# An antibody Fv against a Micromonospora flavin reductase

The starting design is an antibody Fv that meets its target, a flavin reductase from Micromonospora, through the third loop of its heavy chain (HC) and all three loops of its light chain (LC). All structures and binding effects described here are computed, with none measured in a laboratory.

Target sequence, possibly a single domain of the protein: MIARPRPHLPMRPAWLCRNCAAPWPCGPAQLALAAEFYGHSIALAFYLAASMQEAIDDAYGLGLCPDLPALHARFLGWLSLARRSHR

Starting design: VH: EVQLVESGGGLVKPGGSLKLSCAASGFTFSSYAMSWVRQTPEKRLEWVATINQDGSKKYYPDSVKGRFTISRDNAKNSLYLQMSSLRSEDTAMYYCARIEKEAGFIELMDYWGQGTSVTVSS VL: EIVLTQSPALMAASPGEKVTITCSVSLSDRYSLFFWYQQKSETSPKPWIYGALALASGVPVRFSGSGSGTSYSLTISSMEAEDAATYYCQQLTKGLRTFGGGTKLEIK

Structure prediction before any mutation:
């Protein structure tokens, strides 16, 4: 099986995309995740929640006081707004 | 337009005190962490203090801890630096800087004021 | 106590030349963030690069950042006259911030 690498992966502890340098998940990462988890939206939500927890842990490792509502919006907020179809 | 305007600098004798102010406009001040950074006559940049959004967390390097106090008044959109027990090595241009709030991890000082000059004569 | 050592302290480059400025960090910490600032004469510093590699708003794409651990670099793929400035690196570890001594970059 040929696995296509995911070029838009997070660089820790900053959680910036290794490819485009945007805060992860960047736009391309969101599209790739939506495609990979097609039909499995609950699994995607768990994956992103686990990723968000890792980011929270990294923020504490940096000695920061993370803005939890902002992180929630960043990691999970796009799932409720990820509507790409038009009518 | 984001603006940060520092004031309160001047000439002070060693052991003296001075309070710097930074007036913020063009953004929701209470939503951003803020820092003071100074630039010495030798052009070295030195971080001096950081305060979080509601003022509950304050951070200092050892070089100023116990002598400098950062504070904020969100109702007045103002940041302050109370300096005491001043030394000649505190002579610098003092900048007020906003910390980018995007994602909480960036911690970039994205906007800087023009600075206010502090001279501590020995 | 983390010390940042920039190299070189002063350099000059001709238009079109590739420029690399380095910053060494005295102690590696997996929980650290890294930044670059640009300062032109008689102005306050401007954000330039964050997270070691991300360009701040308005920074030309000829700039790039790289590195990890104890060694970081800022690269200009093709020098332009407007790039003449002093560049400072900065790190954040455990809520504490330190800057490098600066690299003054001049146009030839």
């Amino acid at each position: 099986m040929i696995a296509r690498p995911r070029p838009h992966l997070p660089m820790r502890p900053a959680w910036l995309c290794r490819n485009c340098a945007a805060p992860w998940p960047c736009g391309p990462a969101q599209l790739a995740l939506a495609a990979e988890f097609y039909g499995h939206s609950i699994a995607l939500a768990f994956y992103l929640a686990a990723s968000m927890q890792e980011a929270i842990d990294d923020a504490y490792g940096l000695g920061l006081c993370p803005d939890l509502p902002a992180l929630h919006a960043r990691f999970l907020g796009w799932l409720s707004l990820a509507r790409r179809s038009h009518r | 337009e984001v603006q940060l305007v520092e004031s309160g600098g001047g000439l002070v004798k060693p052991g003296g005190s001075l309070k710097l102010s930074c007036a913020a406009s063009g953004f929701t001040f209470s939503s951003y962490a803020m820092s003071w950074v100074r630039q010495t006559p030798e052009k070295r940049l030195e971080w001096v203090a950081t305060i979080n959004q509601d003022g509950s967390k304050k951070y200092y390097p050892d070089s100023v801890k116990g002598r400098f106090t950062i504070s904020r008044d969100n109702a007045k959109n103002s940041l302050y630096l109370q300096m005491s027990s001043l030394r000649s090595e505190d002579t610098a241009m003092y900048y007020c800087a906003r910390i980018e709030k995007e994602a909480g991890f960036i911690e970039l000082m994205d906007y800087w004021g023009q600075g206010t000059s502090v001279t501590v004569s020995s | 106590e983390i010390v940042l050592t920039q190299s070189p302290a002063l350099m000059a480059a001709s238009p079109g030349e590739k420029v690399t400025i380095t910053c060494s960090v005295s102690l590696s910490d997996r929980y650290s963030l890294f930044f670059w600032y640009q300062q032109k004469s008689e102005t306050s510093p401007k954000p330039w690069i964050y997270g070691a590699l991300a360009l701040a708003s308005g920074v030309p794409v000829r700039f790039s950042g790289s590195g990890s651990g104890t060694s970081y670099s800022l690269t200009i793929s093709s020098m332009e006259a407007e790039d003449a400035a002093t560049y400072y690196c900065q790190q954040l570890t455990k809520g504490l911030r330190t800057f490098g001594g600066g690299t003054k970059l001049e146009i030839k």

Numbering runs sequentially along each chain and follows no antibody scheme. Binder residues are marked HC or LC, and unmarked residues belong to the target.

In CDR-H3, HC Phe105 lies against Trp15, Ala55, Ala59 and Leu71, while HC Ala103 meets Pro23 and Arg74. LC Tyr31 and LC Leu33 touch Leu62, on a target helix, and the backbones of LC Lys94 and LC Gly95 hydrogen-bond to its backbone. HC Glu107 and LC Leu92 flank Leu64 in the following loop. LC Tyr50 rests on Leu16, in a short strand, and LC Leu53 on Met11.

Each candidate is built on and compared with the reference, the best design up to that point.

## The heavy-chain loops and CDR-L2

For the HC Ile106→Leu variant, the interface is predicted to bind about as before. This CDR-H3 side chain trades a glancing contact with Pro23 for one with Leu16, and HC Phe105 and LC Leu92 both pick up Leu62. The two isomers are similar in size and hydrophobicity, which probably makes them interchangeable here. The reference is unchanged.

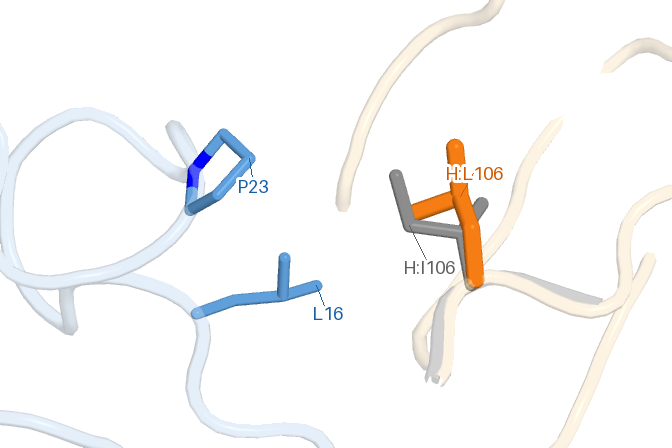
HC Ile106→Leu near Leu16 and Pro23, with the old side chain gray, the new one orange and target residues blue. The close-ups each come from a single predicted structure, whose polar contacts are dashed; only those that persist from model to model count as bonds in the text.

Owing to HC Gln53→Ser, the modelled complex strengthens. Neither residue at this CDR-H2 position keeps a steady contact with the target, so the contacts do not explain the gain. This candidate becomes the reference.

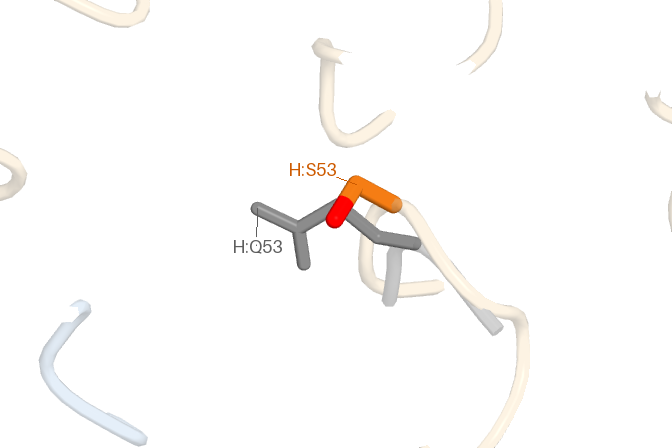
HC Gln53→Ser, with no target residue near enough to be drawn.

Modelling suggests that, upon LC Gly51→Arg, the binder loses much of its affinity. The CDR-L2 glycine only brushes Met11 and Leu16, whereas arginine presses against both and against Ala14, and HC Ala103 comes away from Pro23. A long, charged side chain probably crowds this nonpolar patch and shifts the binder. Glycine stays.

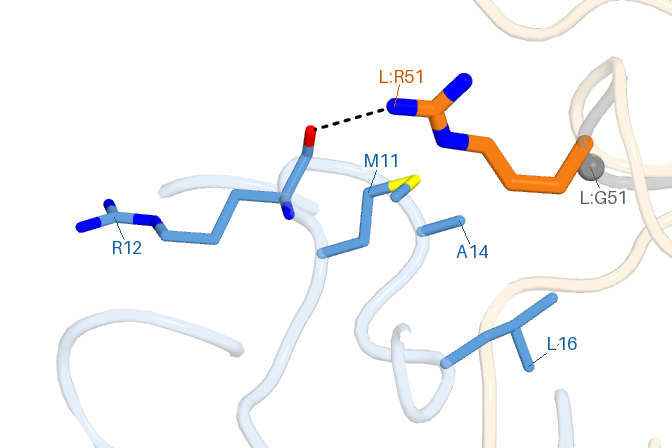
LC Gly51→Arg beside Met11, Arg12, Ala14 and Leu16.

Carrying HC Phe105→Tyr + LC Arg30→Lys, the binder is expected to attach with about equal firmness. The new hydroxyl allows hydrogen bonds to the backbones of Pro13 and Ala55, and the ring lies against Ala59, Leu62, Leu64 and Leu71 but leaves Trp15. Those bonds may merely repay the cost of taking a hydroxyl out of water. In CDR-L1, lysine keeps the charge of arginine and its faint touch on Pro13. Neither mutation is kept.

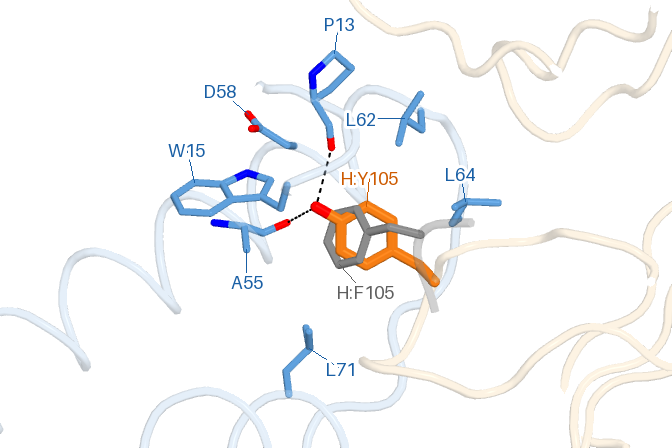
HC Phe105→Tyr among Pro13, Trp15, Ala55, Asp58, Leu62, Leu64 and Leu71.

## Around Leu62 and the tip of CDR-H3

For the LC Gly95→Ser variant, predicted binding is far worse. The CDR-L3 backbone bond to Leu62 survives, and serine adds one to the backbone of Gly63. However, LC Leu92 leaves Leu64, HC Ala103 loses Pro23 and its backbone bond to Arg74, and LC Arg30 approaches the like charge of Arg12. Even a small side chain here seems to unsettle the whole fit, and the mutation is dropped.

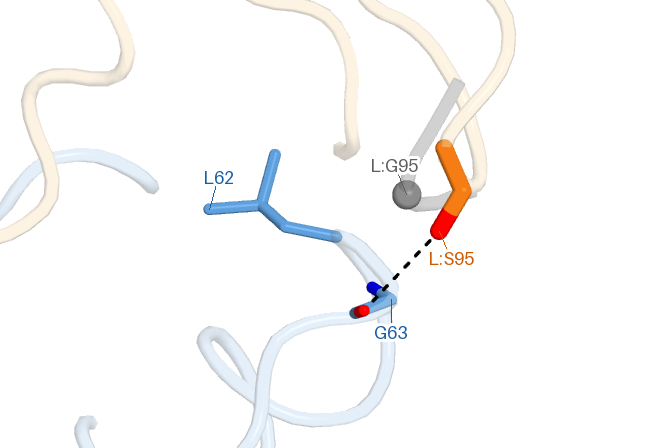
LC Gly95→Ser next to Leu62 and Gly63.

Owing to LC Ser32→Glu, the complex is predicted to weaken. Both residues only graze Pro13 and Leu62 from CDR-L1, so the contacts offer no explanation. A negative charge may be unwelcome here, since the neighbouring LC Tyr31 lies against Asp58. Serine is retained.

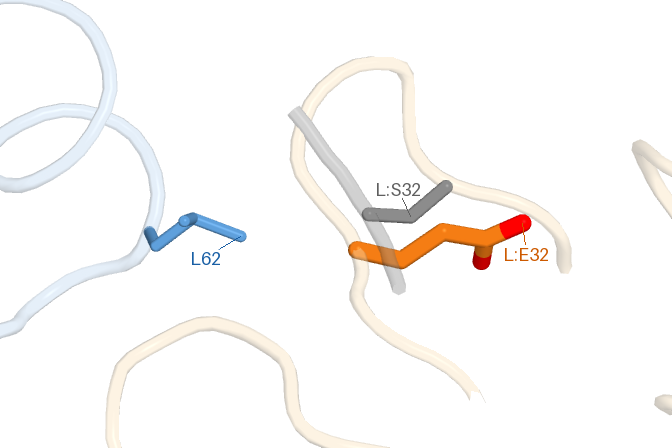
LC Ser32→Glu near Leu62.

Modelling suggests that, upon HC Ala103→Ser + LC Lys94→Phe, affinity falls sharply. Alanine sits against Pro23 and Arg74 and makes a backbone bond to the latter, while the more polar serine merely skims Leu16 and Pro23. LC Phe94 keeps the backbone bond to Leu62, but LC Leu92 loses Leu64. The loosened CDR-H3 tip is a plausible cause, though either mutation could be responsible, and both are discarded.

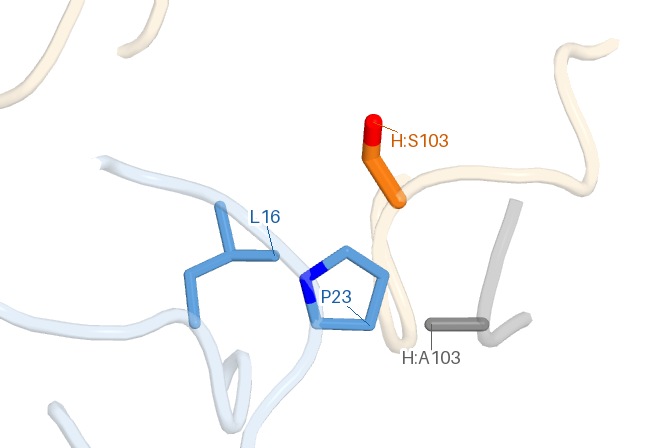
HC Ala103→Ser near Leu16 and Pro23, with the old binder laid onto the new pose.

## The target strand and CDR-L3

Carrying LC Tyr50→Phe, the binder is expected to attach less firmly. Without its hydroxyl, this framework residue slips from close packing on Leu16 to a marginal contact, although LC Leu53 gains Arg18. The hydroxyl has no evident bonding partner on the target, so it may instead help to position the ring. Tyrosine stays.

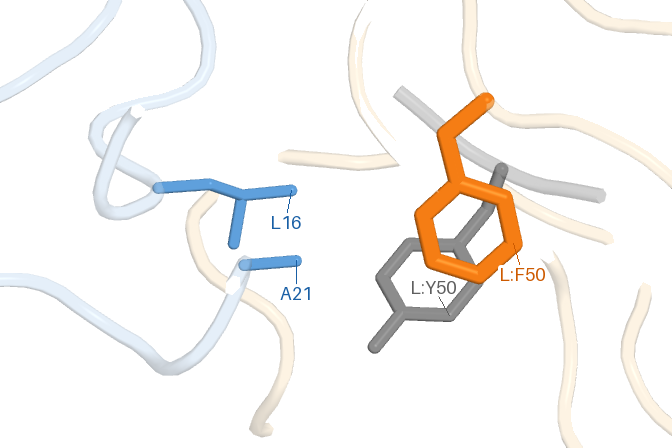
LC Tyr50→Phe beside Leu16 and Ala21.

For the LC Leu53→Phe variant, the modelled interface binds better. Leucine reaches only Met11, while the broader ring also covers Leu16 and Ala21. An aromatic face is chemically compatible with these nonpolar residues, although wider contact alone does not establish the cause of the gain. This candidate becomes the reference.

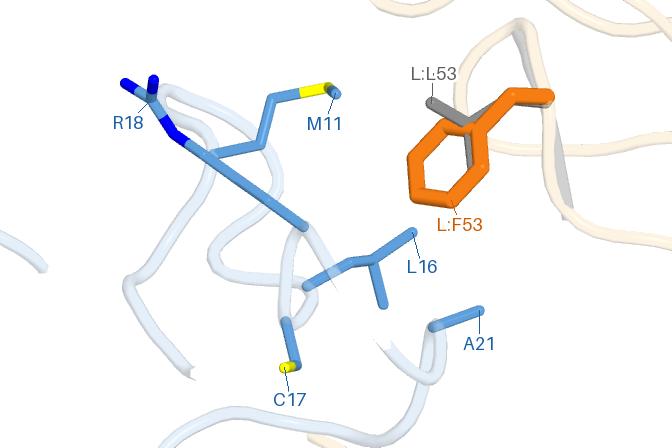
LC Leu53→Phe with Met11, Leu16, Cys17, Arg18 and Ala21.

Owing to LC Gly95→Gln, the computed complex weakens. Glutamine lies against Gly63 and bonds to its backbone, but the backbone bond to Leu62 disappears. LC Leu92 loses both Leu62 and Leu64, and HC Lys57 loses a contact with Cys65. Serine and glutamine each gain Gly63 while dislodging LC Leu92, which suggests that the loop seats best with no side chain here. Glycine remains.

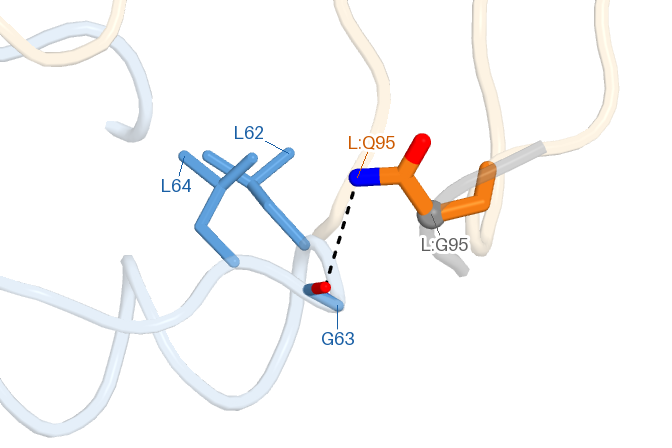
LC Gly95→Gln next to Leu62, Gly63 and Leu64.

## CDR-H3 and the neighbouring light-chain loops

Modelling suggests that, upon HC Glu102→Leu + HC Gly104→Asp, the binder gains affinity. HC position 102 has no steady target contact before or after. At HC position 104, a glycine that hardly reaches Arg74 gives way to an aspartate that forms a salt bridge with it, rests on Ala70 and Leu71 in the same helix, and bonds backbone to backbone with Asp67.

The surroundings adjust as well. HC Lys101 bonds to the backbone of Cys65 as HC Lys57 leaves that residue, HC Ile106 gains Ala14, and HC Phe105 exchanges Ala55 and Leu71 for Pro66. Pairing an acid with Arg74 is the likeliest source of the gain, but neither mutation is tested alone. Both enter the reference.

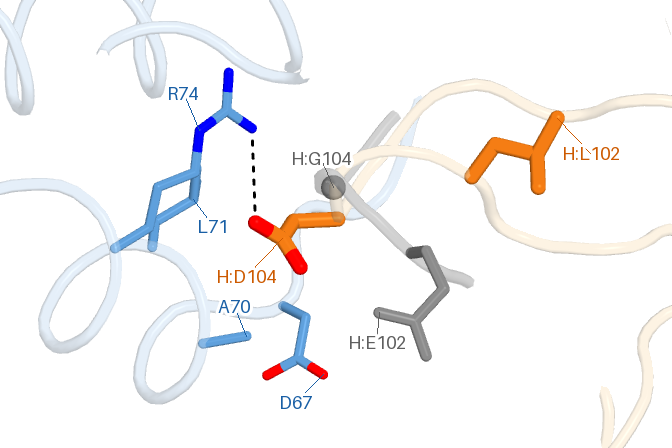
HC Glu102→Leu + HC Gly104→Asp, with Asp67, Ala70, Leu71 and Arg74.

Carrying LC Ser32→Arg + LC Thr93→Leu, the binder is expected to hold about as firmly as before. Arginine grazes Pro13 and Leu62 just as serine does. Leucine gives up threonine's slight touch on Leu62, and LC Lys94 loses its backbone bond to that residue. The tolerance of arginine hints that charge matters more than bulk at LC position 32, though the second mutation clouds the comparison. The reference stands.

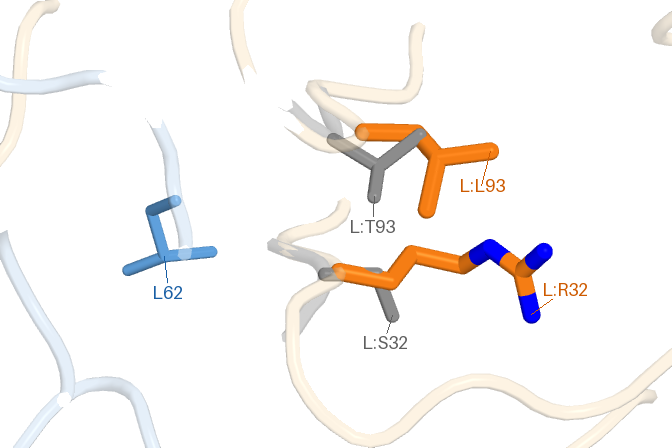
LC Ser32→Arg + LC Thr93→Leu near Leu62.

For the HC Phe105→Leu + LC Lys94→Thr variant, the interface is predicted to bind far worse. In the reference, the ring spans Ala14, Trp15, Ala59, Leu62 and Pro66, of which leucine keeps only Ala14. HC Asp104 also comes close to the like charge of Asp67, while LC Thr94 preserves the backbone bond to Leu62. An underfilled hydrophobic pocket is the natural reading, but the loss of lysine may contribute. Neither mutation is kept.

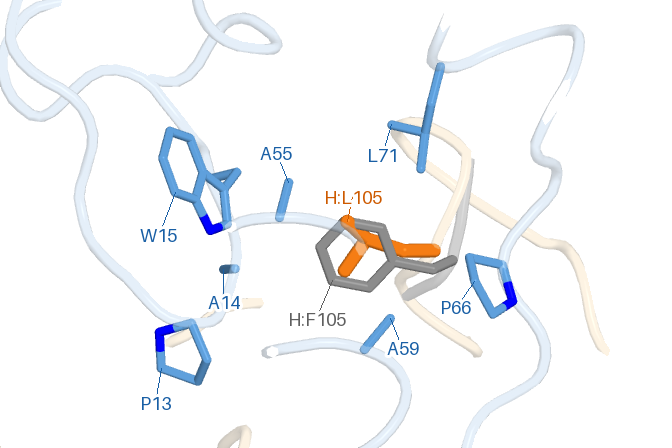
HC Phe105→Leu among Pro13, Ala14, Trp15, Ala55, Ala59, Pro66 and Leu71.

Owing to LC Leu33→Phe + LC Leu92→Val, the modelled complex weakens greatly. Phenylalanine keeps Ala14 and Leu62 but loses Pro13, and the shorter valine reaches neither Leu62 nor Leu64. HC Phe105 moves from Pro66 back to Ala55 and Leu71, and HC Asp104 loses Ala70 and its bond to Asp67. Packing around Leu62 seems sensitive to shape, although the two effects cannot be separated. Both leucines stay.

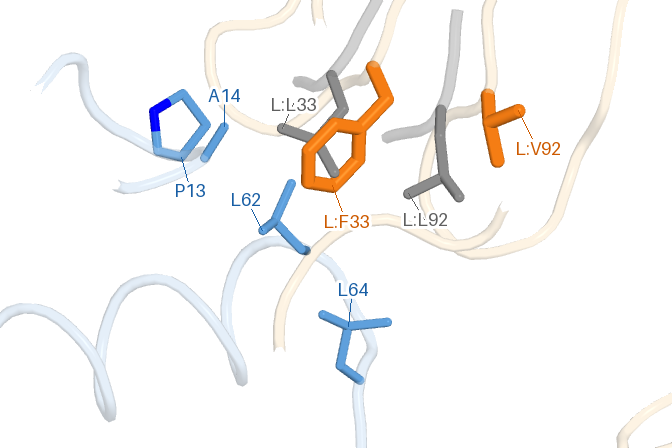
LC Leu33→Phe + LC Leu92→Val with Pro13, Ala14, Leu62 and Leu64.

Modelling suggests that, upon HC Ile106→Met + HC Glu107→Tyr, the binder suffers a large loss of affinity. Methionine retains Ala14 but not Leu16, and tyrosine lies against Leu64 as glutamate does. HC Phe105 regains Ala55, but HC Lys101 loses its bond to Cys65, and HC Asp104 loses Asp67 and Ala70. One or both mutations probably reshape CDR-H3, and the pair is rejected.

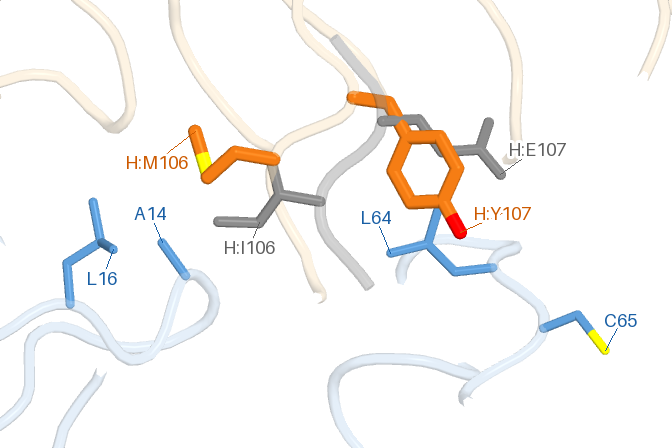
HC Ile106→Met + HC Glu107→Tyr with Ala14, Leu16, Leu64 and Cys65.

## CDR-L3 and CDR-L2

Carrying LC Thr93→Ala, the binder is expected to attach with much the same firmness. Either residue makes only a fleeting contact with Leu62, so this side chain appears to contribute little. The reference keeps threonine.

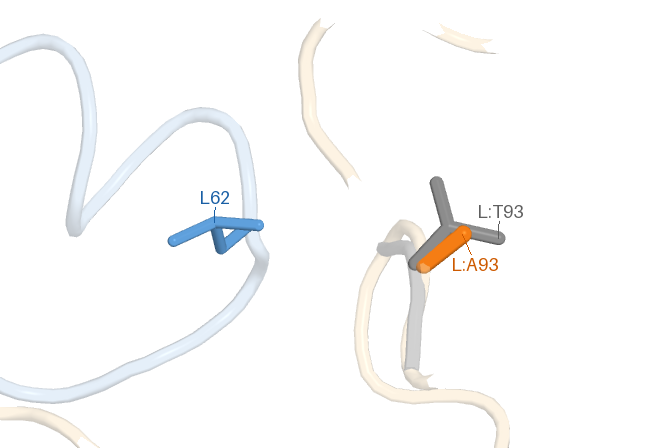
LC Thr93→Ala near Leu62.

For the LC Phe53→Ser variant, predicted binding is about the same. The ring by now covers Met11, Leu16, Cys17, Arg18 and Ala21, whereas serine just brushes Met11 and Ala21. The contacts do not explain why losing so much packing costs so little, and the result cautions against crediting that packing for the earlier gain over leucine. Phenylalanine remains in the reference.

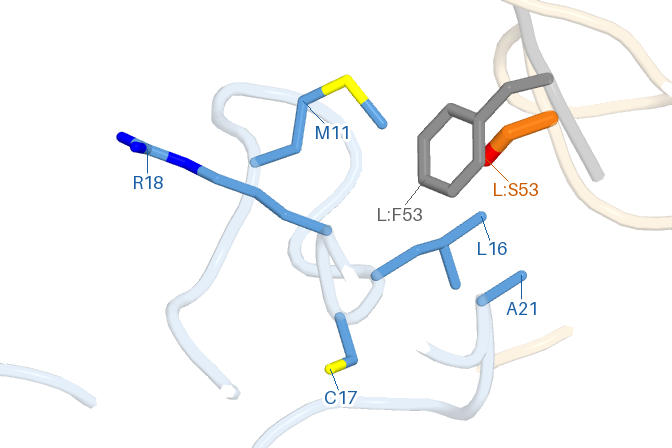
LC Phe53→Ser with Met11, Leu16, Cys17, Arg18 and Ala21.

## The resulting interface

The best design carries HC Gln53→Ser + HC Glu102→Leu + HC Gly104→Asp + LC Leu53→Phe. It is predicted to bind far better than the starting design, and its interface is modelled with confidence.

Final design: VH: EVQLVESGGGLVKPGGSLKLSCAASGFTFSSYAMSWVRQTPEKRLEWVATINSDGSKKYYPDSVKGRFTISRDNAKNSLYLQMSSLRSEDTAMYYCARIEKLADFIELMDYWGQGTSVTVSS VL: EIVLTQSPALMAASPGEKVTITCSVSLSDRYSLFFWYQQKSETSPKPWIYGAFALASGVPVRFSGSGSGTSYSLTISSMEAEDAATYYCQQLTKGLRTFGGGTKLEIK

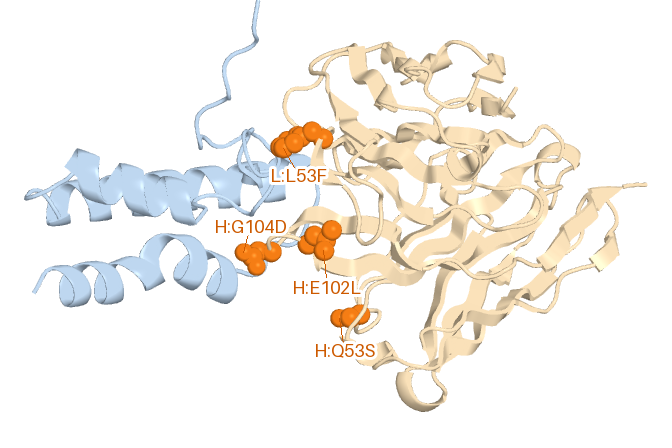
The whole final complex, with the target pale blue, the binder pale orange and side chains that differ from the start shown as orange spheres.

## What this target wants from a binder

The predictions favor a hydrophobic centre with polar anchors. HC position 105 suits an aromatic ring among Ala14, Trp15, Ala59, Leu62 and Pro66. Leucines at LC positions 33 and 92 enclose Leu62 and Leu64, with LC Tyr31 alongside. Leu16 is served by LC Tyr50 and a branched aliphatic residue at HC position 106. For anchors, the models favor HC Asp104 facing Arg74, a small nonpolar HC Ala103 against Pro23, and backbone bonds from CDR-L3 to Leu62. They also favor HC Ser53 and accept HC Leu102, neither of which steadily touches the target.

The predictions argue against replacing LC Gly95, placing a bulky charged residue at LC position 51, putting an acid at LC position 32 or removing the hydroxyl of LC Tyr50. HC Glu107 and LC Lys94 are safest left alone, although the evidence for them, as for several central residues, comes only from paired mutations. LC positions 53 and 93 allow more freedom. Across this surface, the models favor a new contact only when the existing fit around Leu62, Leu64 and Arg74 survives it.